# Substitutions in an antibody Fv against MlaB

The starting design was an antibody Fv for which the model found no reliable placement on its target. That target was MlaB from Shewanellaceae, the anti-anti-sigma factor of an ABC phospholipid uptake system.

Target sequence: MASFNEHANQCNLSGRLSATEVKSLWSQRTQILSSDIQQLNLSRLEFADSAGVAFLLELLAIQRTLNPNFKLVAPAAQLEKLIALYDLEKFFESKGDA

Starting design: VH: QVQLQESGPGLVKPSETLSLTCTVSGGSLSNLLYAWGWIRQPPGKGLEWIGSISYSGDTYYNPSLKSRVTISVDTSKNQFSLKMNSMTAADTAVYYCARIDLRPEVFGFTFIPSNVLYWGQGTLVTVSS VL: QSALTQPPSVSGAPGQRVAISCTGSSANIGPDNDVHWYQQLPRTAPKLLIYGNSRRPSGVPDRFSGSQSGTSASLVITGLQPEDEADYFCQSVDKNTDAAVFGTGTKVTVL

Here is the predicted structure of the unmutated complex.
Amino acid sequence: MASFNEHANQCNLSGRLSATEVKSLWSQRTQILSSDIQQLNLSRLEFADSAGVAFLLELLAIQRTLNPNFKLVAPAAQLEKLIALYDLEKFFESKGDA
Amino acid sequence: QVQLQESGPGLVKPSETLSLTCTVSGGSLSNLLYAWGWIRQPPGKGLEWIGSISYSGDTYYNPSLKSRVTISVDTSKNQFSLKMNSMTAADTAVYYCARIDLRPEVFGFTFIPSNVLYWGQGTLVTVSS
Amino acid sequence: QSALTQPPSVSGAPGQRVAISCTGSSANIGPDNDVHWYQQLPRTAPKLLIYGNSRRPSGVPDRFSGSQSGTSASLVITGLQPEDEADYFCQSVDKNTDAAVFGTGTKVTVL
Repeated sequence: MASFNEHANQCNLSGRLSATEVKSLWSQRTQILSSDIQQLNLSRLEFADSAGVAFLLELLAIQRTLNPNFKLVAPAAQLEKLIALYDLEKFFESKGDA
Repeated sequence: QVQLQESGPGLVKPSETLSLTCTVSGGSLSNLLYAWGWIRQPPGKGLEWIGSISYSGDTYYNPSLKSRVTISVDTSKNQFSLKMNSMTAADTAVYYCARIDLRPEVFGFTFIPSNVLYWGQGTLVTVSS
Repeated sequence: QSALTQPPSVSGAPGQRVAISCTGSSANIGPDNDVHWYQQLPRTAPKLLIYGNSRRPSGVPDRFSGSQSGTSASLVITGLQPEDEADYFCQSVDKNTDAAVFGTGTKVTVL
């Protein structure tokens, strides 16, 4: 189960983001993040699969239409392994820079 | 604020090659989430996608134009261009350059065209002998 | 390739509601093929009005709304204003070619 918690201009994503969660979230993907959100913090996302990673990139693209500085930040260890495996580091920002 | 400005000839002879350039200001061509492309509109008619190129080099051309079209990027000049071969009277149109927002394919990591937020002002290209 | 189908024109009095339909094949409109909408005033470039089926860019009034269901999408203008008189185009991406596809265009006339 994935949980999006907004506070000010940041959103924290926690839980799991697999094909199962992506299927349930897909139809509302353009409405998950408020338009003023500037960061999605991934430090509490415990698990993602390839569908989950692709969904994060979808959210990045949607949000960046109007917010060119929007960032995916602080991926946790499990997610970092997938990011490295798929050569996607350029789309994420490490902890401390966010 | 991103701004796009087309430049090039307004008149092209039949069978010759159209060459247009778009200069981008207020933004960088190096963003992986944007592509740069061309859309045209014959006078009094609808919009037709020509194609786009991303910073990573991926191209998505209109299949009906693909054999005649080349889009390229010059990041050192913050410009991108359109070449279209074998022009005919049917190619007379206003040509717009554009910033194309990219999205990933569903369940994929390949980015493809989506919506168009920034458009140039358009330049009329007439094909006449 | 094939264009998305729109009615050629719709009209309404000021303050009224108008709706513009946009239909395509399952390759052009569906759950993974979002629809975007553009407003084109005379002799100007198109302006993005709605993207991702229903999302408004900054500066677009909330009287413009979009929706998508099945292989169709709809743009609704409520509280029609004289400045809304324009051409409106829908757009999606063909999932077989990944090229953008525009609708045929709808002229909105404000009576």

All structures and binding outcomes here were predicted in silico from a model of the interface, and none was measured. Each candidate was made from, and compared with, the best design so far, called the reference. Residues were numbered sequentially along each chain, with VH and VL marking those of the antibody.

## VH p.Tyr34Glu

Due to VH p.Tyr34Glu, the predicted interaction was reinforced. The Fv now took up a defined position, yet the glutamate, in CDR-H1, made no lasting contact with the target. Any benefit from exchanging an aromatic ring for a carboxylate was therefore probably indirect. This candidate became the reference.

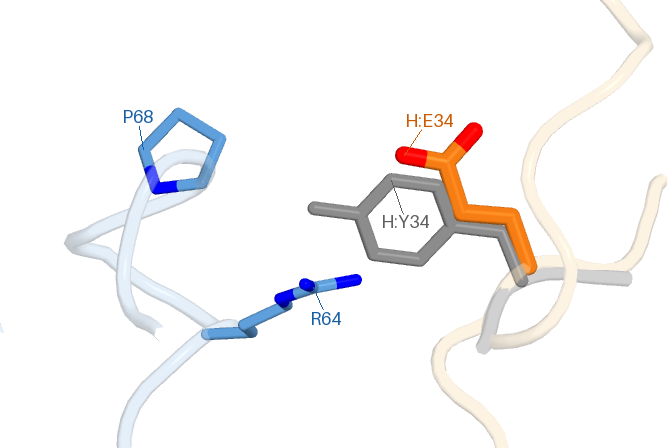
VH p.Tyr34Glu is shown with target Arg64 and Pro68, with the old side chain gray, the new one orange and target residues blue. Each close-up shows one of several predicted models, with close polar atoms joined by dashes; some don't hold up in repeat predictions, and the text doesn't count them.

## VH p.Asn31Asp and p.Phe109Leu

With VH p.Asn31Asp and p.Phe109Leu, predicted binding suffered greatly. The candidate could not be placed reliably and was discarded. VH Asn31, in CDR-H1, had made no persistent contact, whereas VH Phe109, in CDR-H3, had rested against target Val53, Ala54, Leu57, Tyr86 and Leu88. One substitution added negative charge and the other shrank a hydrophobic side chain, but their effects could not be separated.

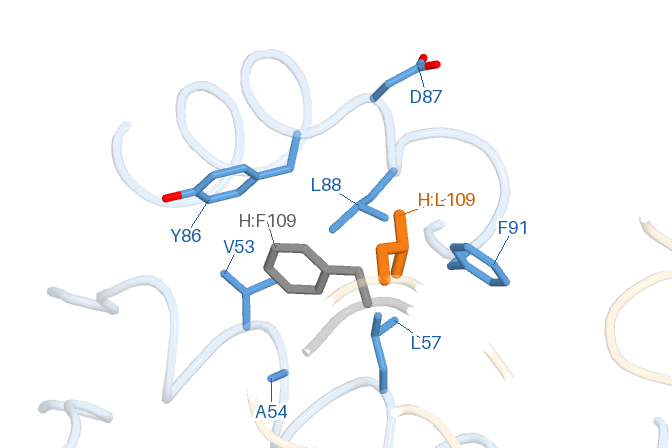
VH p.Phe109Leu is laid onto the earlier pose, with target Val53, Ala54, Leu57, Tyr86 and Leu88.

## VH p.Phe107Gly, VH p.Phe111His and VL p.Pro57Tyr

For VH p.Phe107Gly, VH p.Phe111His and VL p.Pro57Tyr together, the model expected binding to fall steeply. In CDR-H3, VH Phe107 had covered target Val22 and Ala51, and VH Phe111 had met target Leu57 and Phe91. VL Pro57, in CDR-L2, had touched target Leu66. Removing one ring and making another polar plausibly weakened hydrophobic packing, although no single substitution could be blamed. No dependable pose remained, and the reference stood.

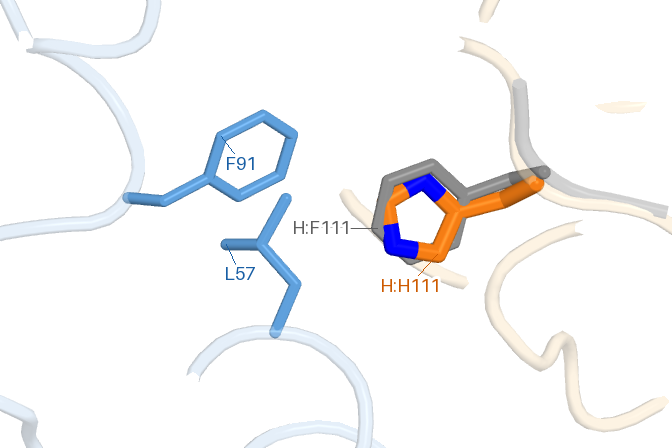
VH p.Phe111His is superimposed on the earlier pose, with target Leu57 and Phe91.

## VH p.Leu33Val and p.Asp101Phe

The variant carrying VH p.Leu33Val and p.Asp101Phe lost much predicted strength against the reference. VH Leu33, in CDR-H1, had lain against target Leu60 and Phe91, and VH Asp101, in CDR-H3, had hydrogen-bonded to target Thr65. Valine has a shorter reach, and a phenyl ring cannot replace that bond, so either might have mattered. The candidate lacked a credible placement and was dropped.

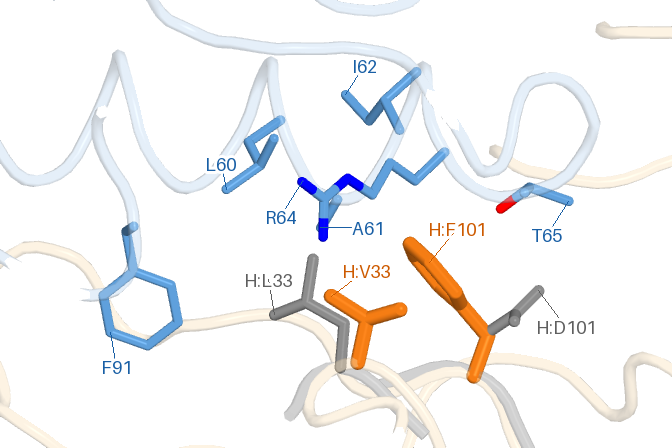
VH p.Leu33Val and p.Asp101Phe are overlaid on the earlier pose, with target Leu60, Thr65 and Phe91.

## VL p.Pro57Phe and p.Lys95Asp

Modelling of VL p.Pro57Phe and p.Lys95Asp placed their predicted binding above the reference. VL Phe57 reached target Thr65 as well as Leu66, while VH Asp101 ceased to pack against that threonine. VL position 95, in CDR-L3, made no stable contact with either charge. The wider packing might have helped, but so might losing proline's backbone constraint or reversing the charge. Both substitutions were retained.

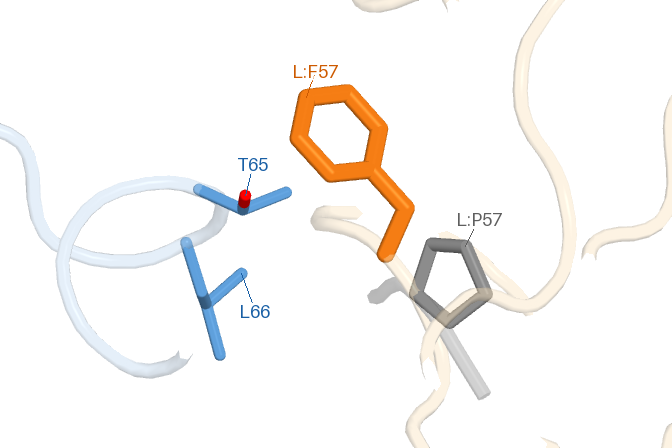
VL p.Pro57Phe is shown with target Thr65 and Leu66.

## VH p.Phe109Ile and VL p.Arg55Lys

VH p.Phe109Ile and VL p.Arg55Lys made predicted binding much weaker. VH Phe109 had occupied the largely nonpolar patch around target Val53, Tyr86 and Leu88. VL Arg55, in CDR-L2, had packed against target Thr30 and Ile62 and hydrogen-bonded to target Gln63 and the Thr30 backbone. Lysine keeps the charge but lacks the broad guanidinium group suited to bridging several partners, and isoleucine branches close to the backbone. Either difference could have cost the candidate its defined pose, and neither substitution was kept.

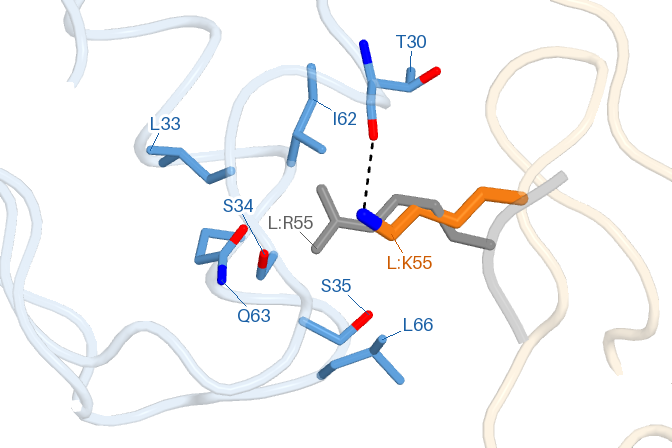
VL p.Arg55Lys is shown with target Thr30, Ile62 and Gln63.

## VH p.Leu32Ile and p.Glu105Lys

Due to VH p.Leu32Ile and p.Glu105Lys, the modelled interaction was strengthened. VH Ile32, in CDR-H1, kept leucine's contacts with target Lys90 and Phe91, and CDR-H3 position 105 remained without a regular partner. The gains lay elsewhere: VH Arg103 formed a salt bridge with target Glu58, VL Ser54 hydrogen-bonded to target Gln31, and VL Arg55 bonded to the backbone of target Leu33. The pair might have adjusted how the loops sat, and it was carried forward.

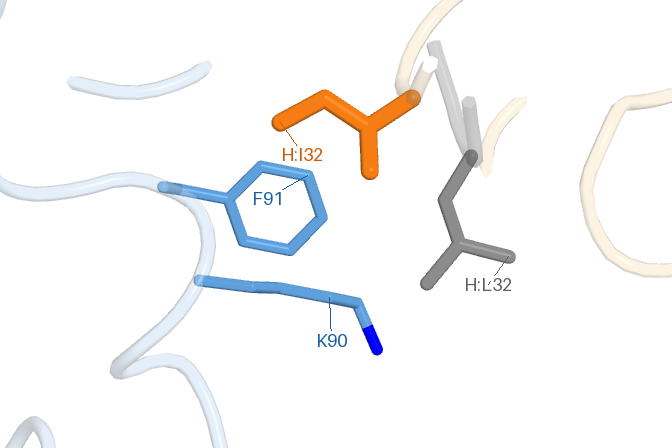
VH p.Leu32Ile is shown with target Lys90 and Phe91.

## VH p.Pro104Val and p.Leu117Ala

In the case of VH p.Pro104Val and p.Leu117Ala, both in CDR-H3, computed binding suffered badly. Valine preserved proline's packing against target Leu57 and Glu58 and added a backbone hydrogen bond to the latter. Alanine lost leucine's faint contact with target Thr65, and the VH Arg103 salt bridge disappeared. These modest changes did not readily explain so large a decline. The reference was unchanged.

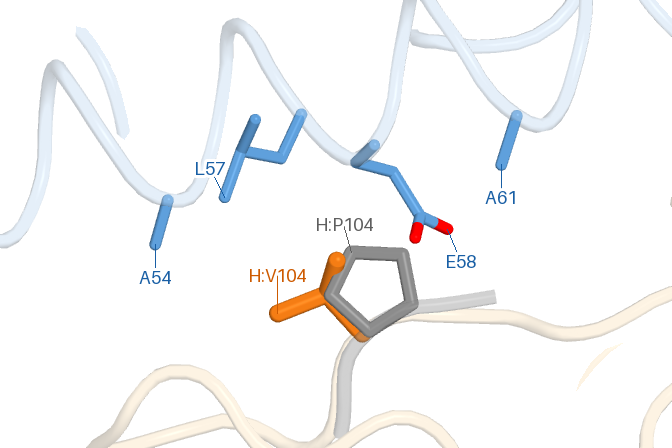
VH p.Pro104Val is shown with target Leu57 and Glu58.

## VH p.Leu33Val and VL p.Arg56Leu

For VH p.Leu33Val and VL p.Arg56Leu, the model expected binding to drop sharply. No trustworthy pose emerged, and the candidate was rejected. VL Arg56, in CDR-L2, had only grazed target Leu66, whereas VH Leu33 had pressed against target Leu60 and Phe91. A second setback involving valine suggested that leucine's length mattered, although that substitution was never tested alone.

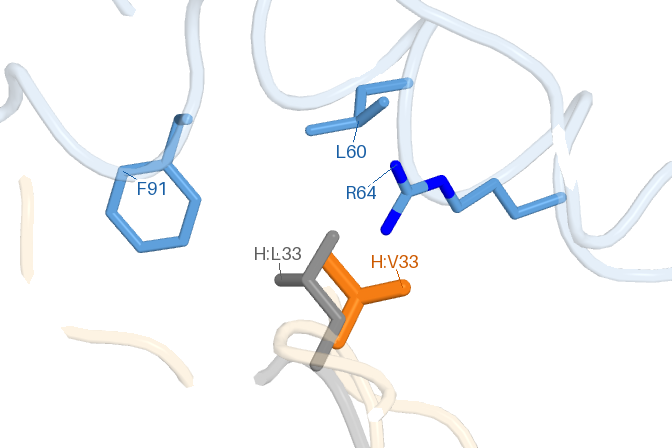
VH p.Leu33Val is shown with target Leu60, Arg64 and Phe91.

## VH p.Pro104Val, p.Gly108Ser and p.Phe109Leu

The variant with VH p.Pro104Val, p.Gly108Ser and p.Phe109Leu gained predicted strength over the reference. VH Val104 again made its backbone bond to target Glu58, plausibly because valine has the amide hydrogen that proline lacks. VH Ser108 brushed target Ala54, as glycine had. VH Leu109 gave up target Ser50 but held Val53, Ala54, Tyr86 and Leu88, so this patch apparently needed no aromatic ring.

The gain came despite losing the VH Arg103 salt bridge and the backbone bonds from VL Pro31 to target Trp26 and Arg29. All three substitutions were adopted. Two had appeared in weaker candidates, which showed the risk of judging one substitution from a combination.

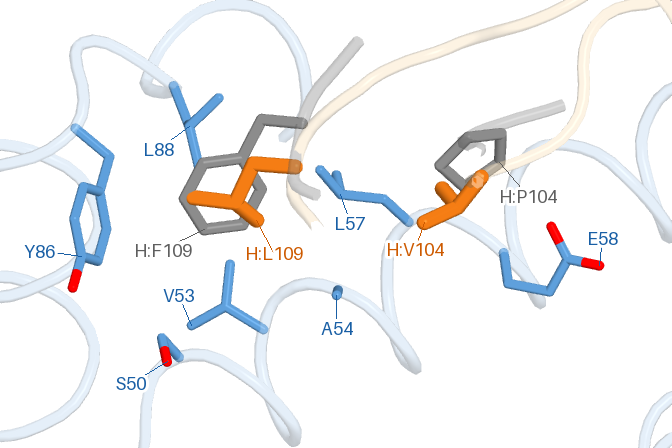
VH p.Phe109Leu and p.Pro104Val are shown with target Val53, Ala54, Leu57, Glu58, Tyr86 and Leu88.

## VH p.Phe107Tyr

Modelling of VH p.Phe107Tyr placed it about level with the reference in predicted binding. Tyrosine kept target Val22 and Lys23 but lost Ala51. VL Pro31 regained its bond to target Arg29, while VL Asp32 lost one to target Trp26. The added hydroxyl seemed tolerated without clear benefit, and phenylalanine stayed.

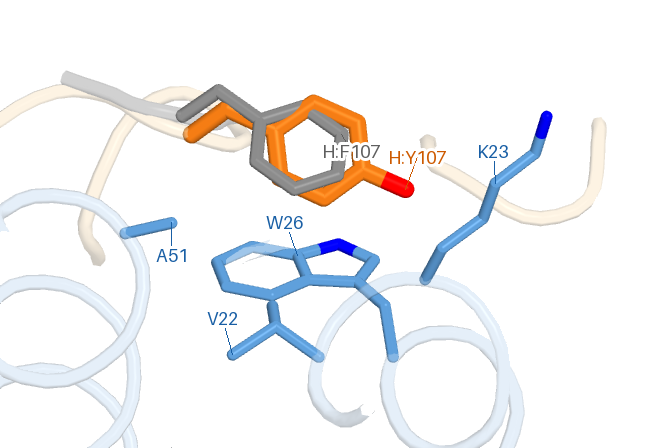
VH p.Phe107Tyr is shown with target Val22, Lys23, Trp26 and Ala51.

## VH p.Tyr55Arg

VH p.Tyr55Arg made predicted binding weaker. The CDR-H2 tyrosine had leaned on target Phe91, whereas arginine found no lasting partner, suggesting that a ring suited this nonpolar surface better than a flexible, charged chain. VL Asp34 also came near the like-charged target Glu58. VL Pro31 recovered its bond to target Arg29, but the candidate was set aside.

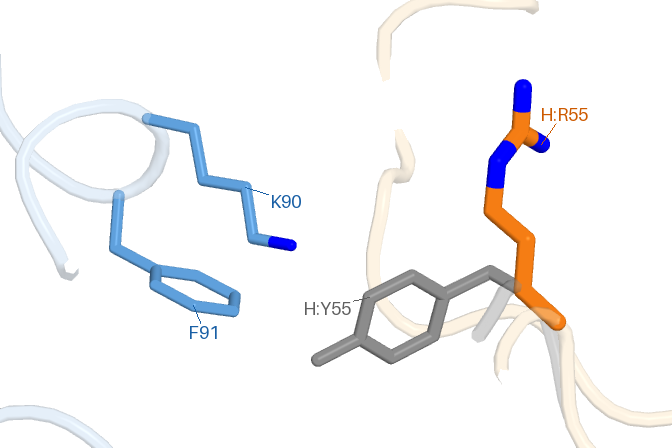
VH p.Tyr55Arg is shown with target Lys90 and Phe91.

## VH p.Ser30Asn and p.Phe107Tyr

Due to VH p.Ser30Asn and p.Phe107Tyr, the predicted interaction was severely undermined. CDR-H1 position 30 had no consistent contact before or after. Position 107, however, lost its hold on target Val22, Lys23 and Ala51, and VH Val104 stopped packing against target Glu58. Because tyrosine alone had been neutral on this reference, the asparagine or the pairing was the likely cause. Neither was retained.

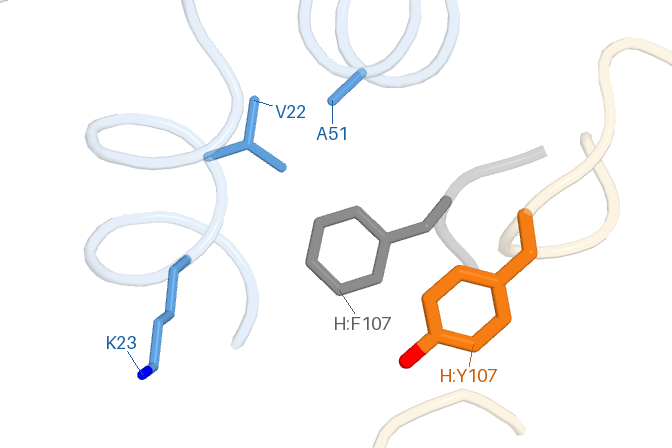
VH p.Phe107Tyr is shown with target Val22, Lys23 and Ala51.

## VL p.Phe57Leu

With VL p.Phe57Leu, predicted binding improved. Leucine only skimmed target Leu66, where phenylalanine had packed against both Thr65 and Leu66. Elsewhere, VH Leu33 reached target Ala61 and VL Pro31 bonded to target Arg29, although VL Asp34 approached the negative charge of target Glu58. The smaller side chain might have let the Fv settle better, and this candidate became the reference.

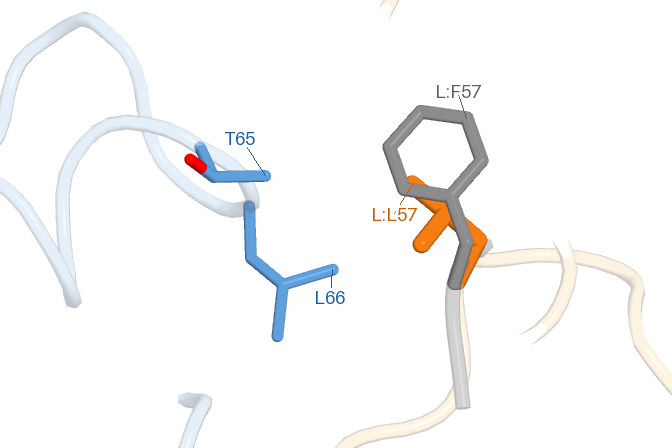
VL p.Phe57Leu is shown with target Thr65 and Leu66.

## VH p.Val106Asn and p.Phe107Tyr

For VH p.Val106Asn and p.Phe107Tyr, the model expected binding to rise. Asparagine made only glancing contact with target Trp26, where valine had packed, while tyrosine kept target Val22 and exchanged Lys23 for Trp26. The ring might thus have taken over valine's role. VL Ser54 bonded to target Gln31, and VH Arg103 recovered its salt bridge with target Glu58, although it neared the positive target Arg29 and lost target Ala61 and Thr65. Both substitutions were kept.

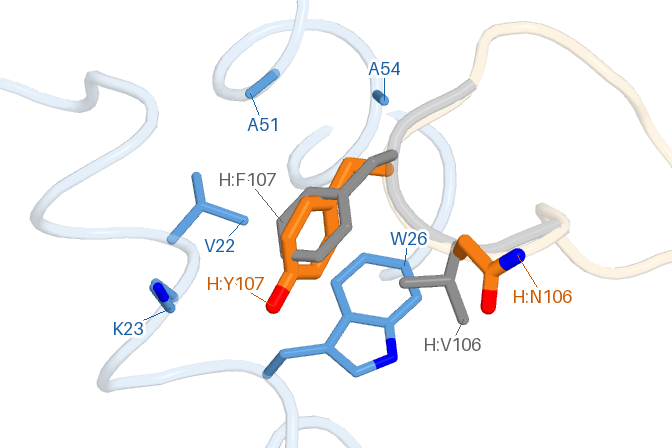
VH p.Phe107Tyr and p.Val106Asn are shown with target Val22, Lys23 and Trp26.

## The final design

That last candidate was the best overall, with a confidently modelled interface and far stronger predicted binding than the start.

Final design: VH: QVQLQESGPGLVKPSETLSLTCTVSGGSLSNILEAWGWIRQPPGKGLEWIGSISYSGDTYYNPSLKSRVTISVDTSKNQFSLKMNSMTAADTAVYYCARIDLRVKNYSLTFIPSNVLYWGQGTLVTVSS VL: QSALTQPPSVSGAPGQRVAISCTGSSANIGPDNDVHWYQQLPRTAPKLLIYGNSRRLSGVPDRFSGSQSGTSASLVITGLQPEDEADYFCQSVDDNTDAAVFGTGTKVTVL

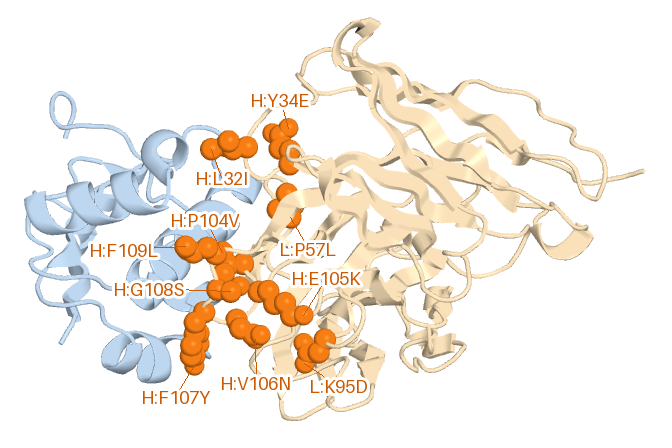
The final complex is shown with the target pale blue, the binder pale orange and side chains that differ from the start as orange spheres.

## What the predictions favored

The predictions favored hydrophobic coverage of the target's helices. VH Ile32, Leu33 and Phe111 gathered around target Phe91, VH Val104 met target Leu57, and VH Leu109 covered target Val53, Ala54, Tyr86 and Leu88. A ring at VH 107 suited target Val22 and Trp26.

Polar partners completed the interface: VH Asp101 for target Thr65, VH Arg103 and the Val104 backbone for target Glu58, and VL Asp32 and Asp34 for target Trp26 and Arg29. VL Arg55 bonded to target Gln63 and the Thr30 and Leu33 backbones, while VL framework Tyr51 lay across target Ile62, Thr65 and Leu66.

Single substitutions favored leucine over phenylalanine at VL 57 and argued against arginine at VH 55. Less certainly, because these changes came only in combinations, the predictions advised against shortening VH Leu33, stripping the ring from VH 107, making VH 111 polar, introducing VH Asn30, or replacing VH Asp101 or VL Arg55.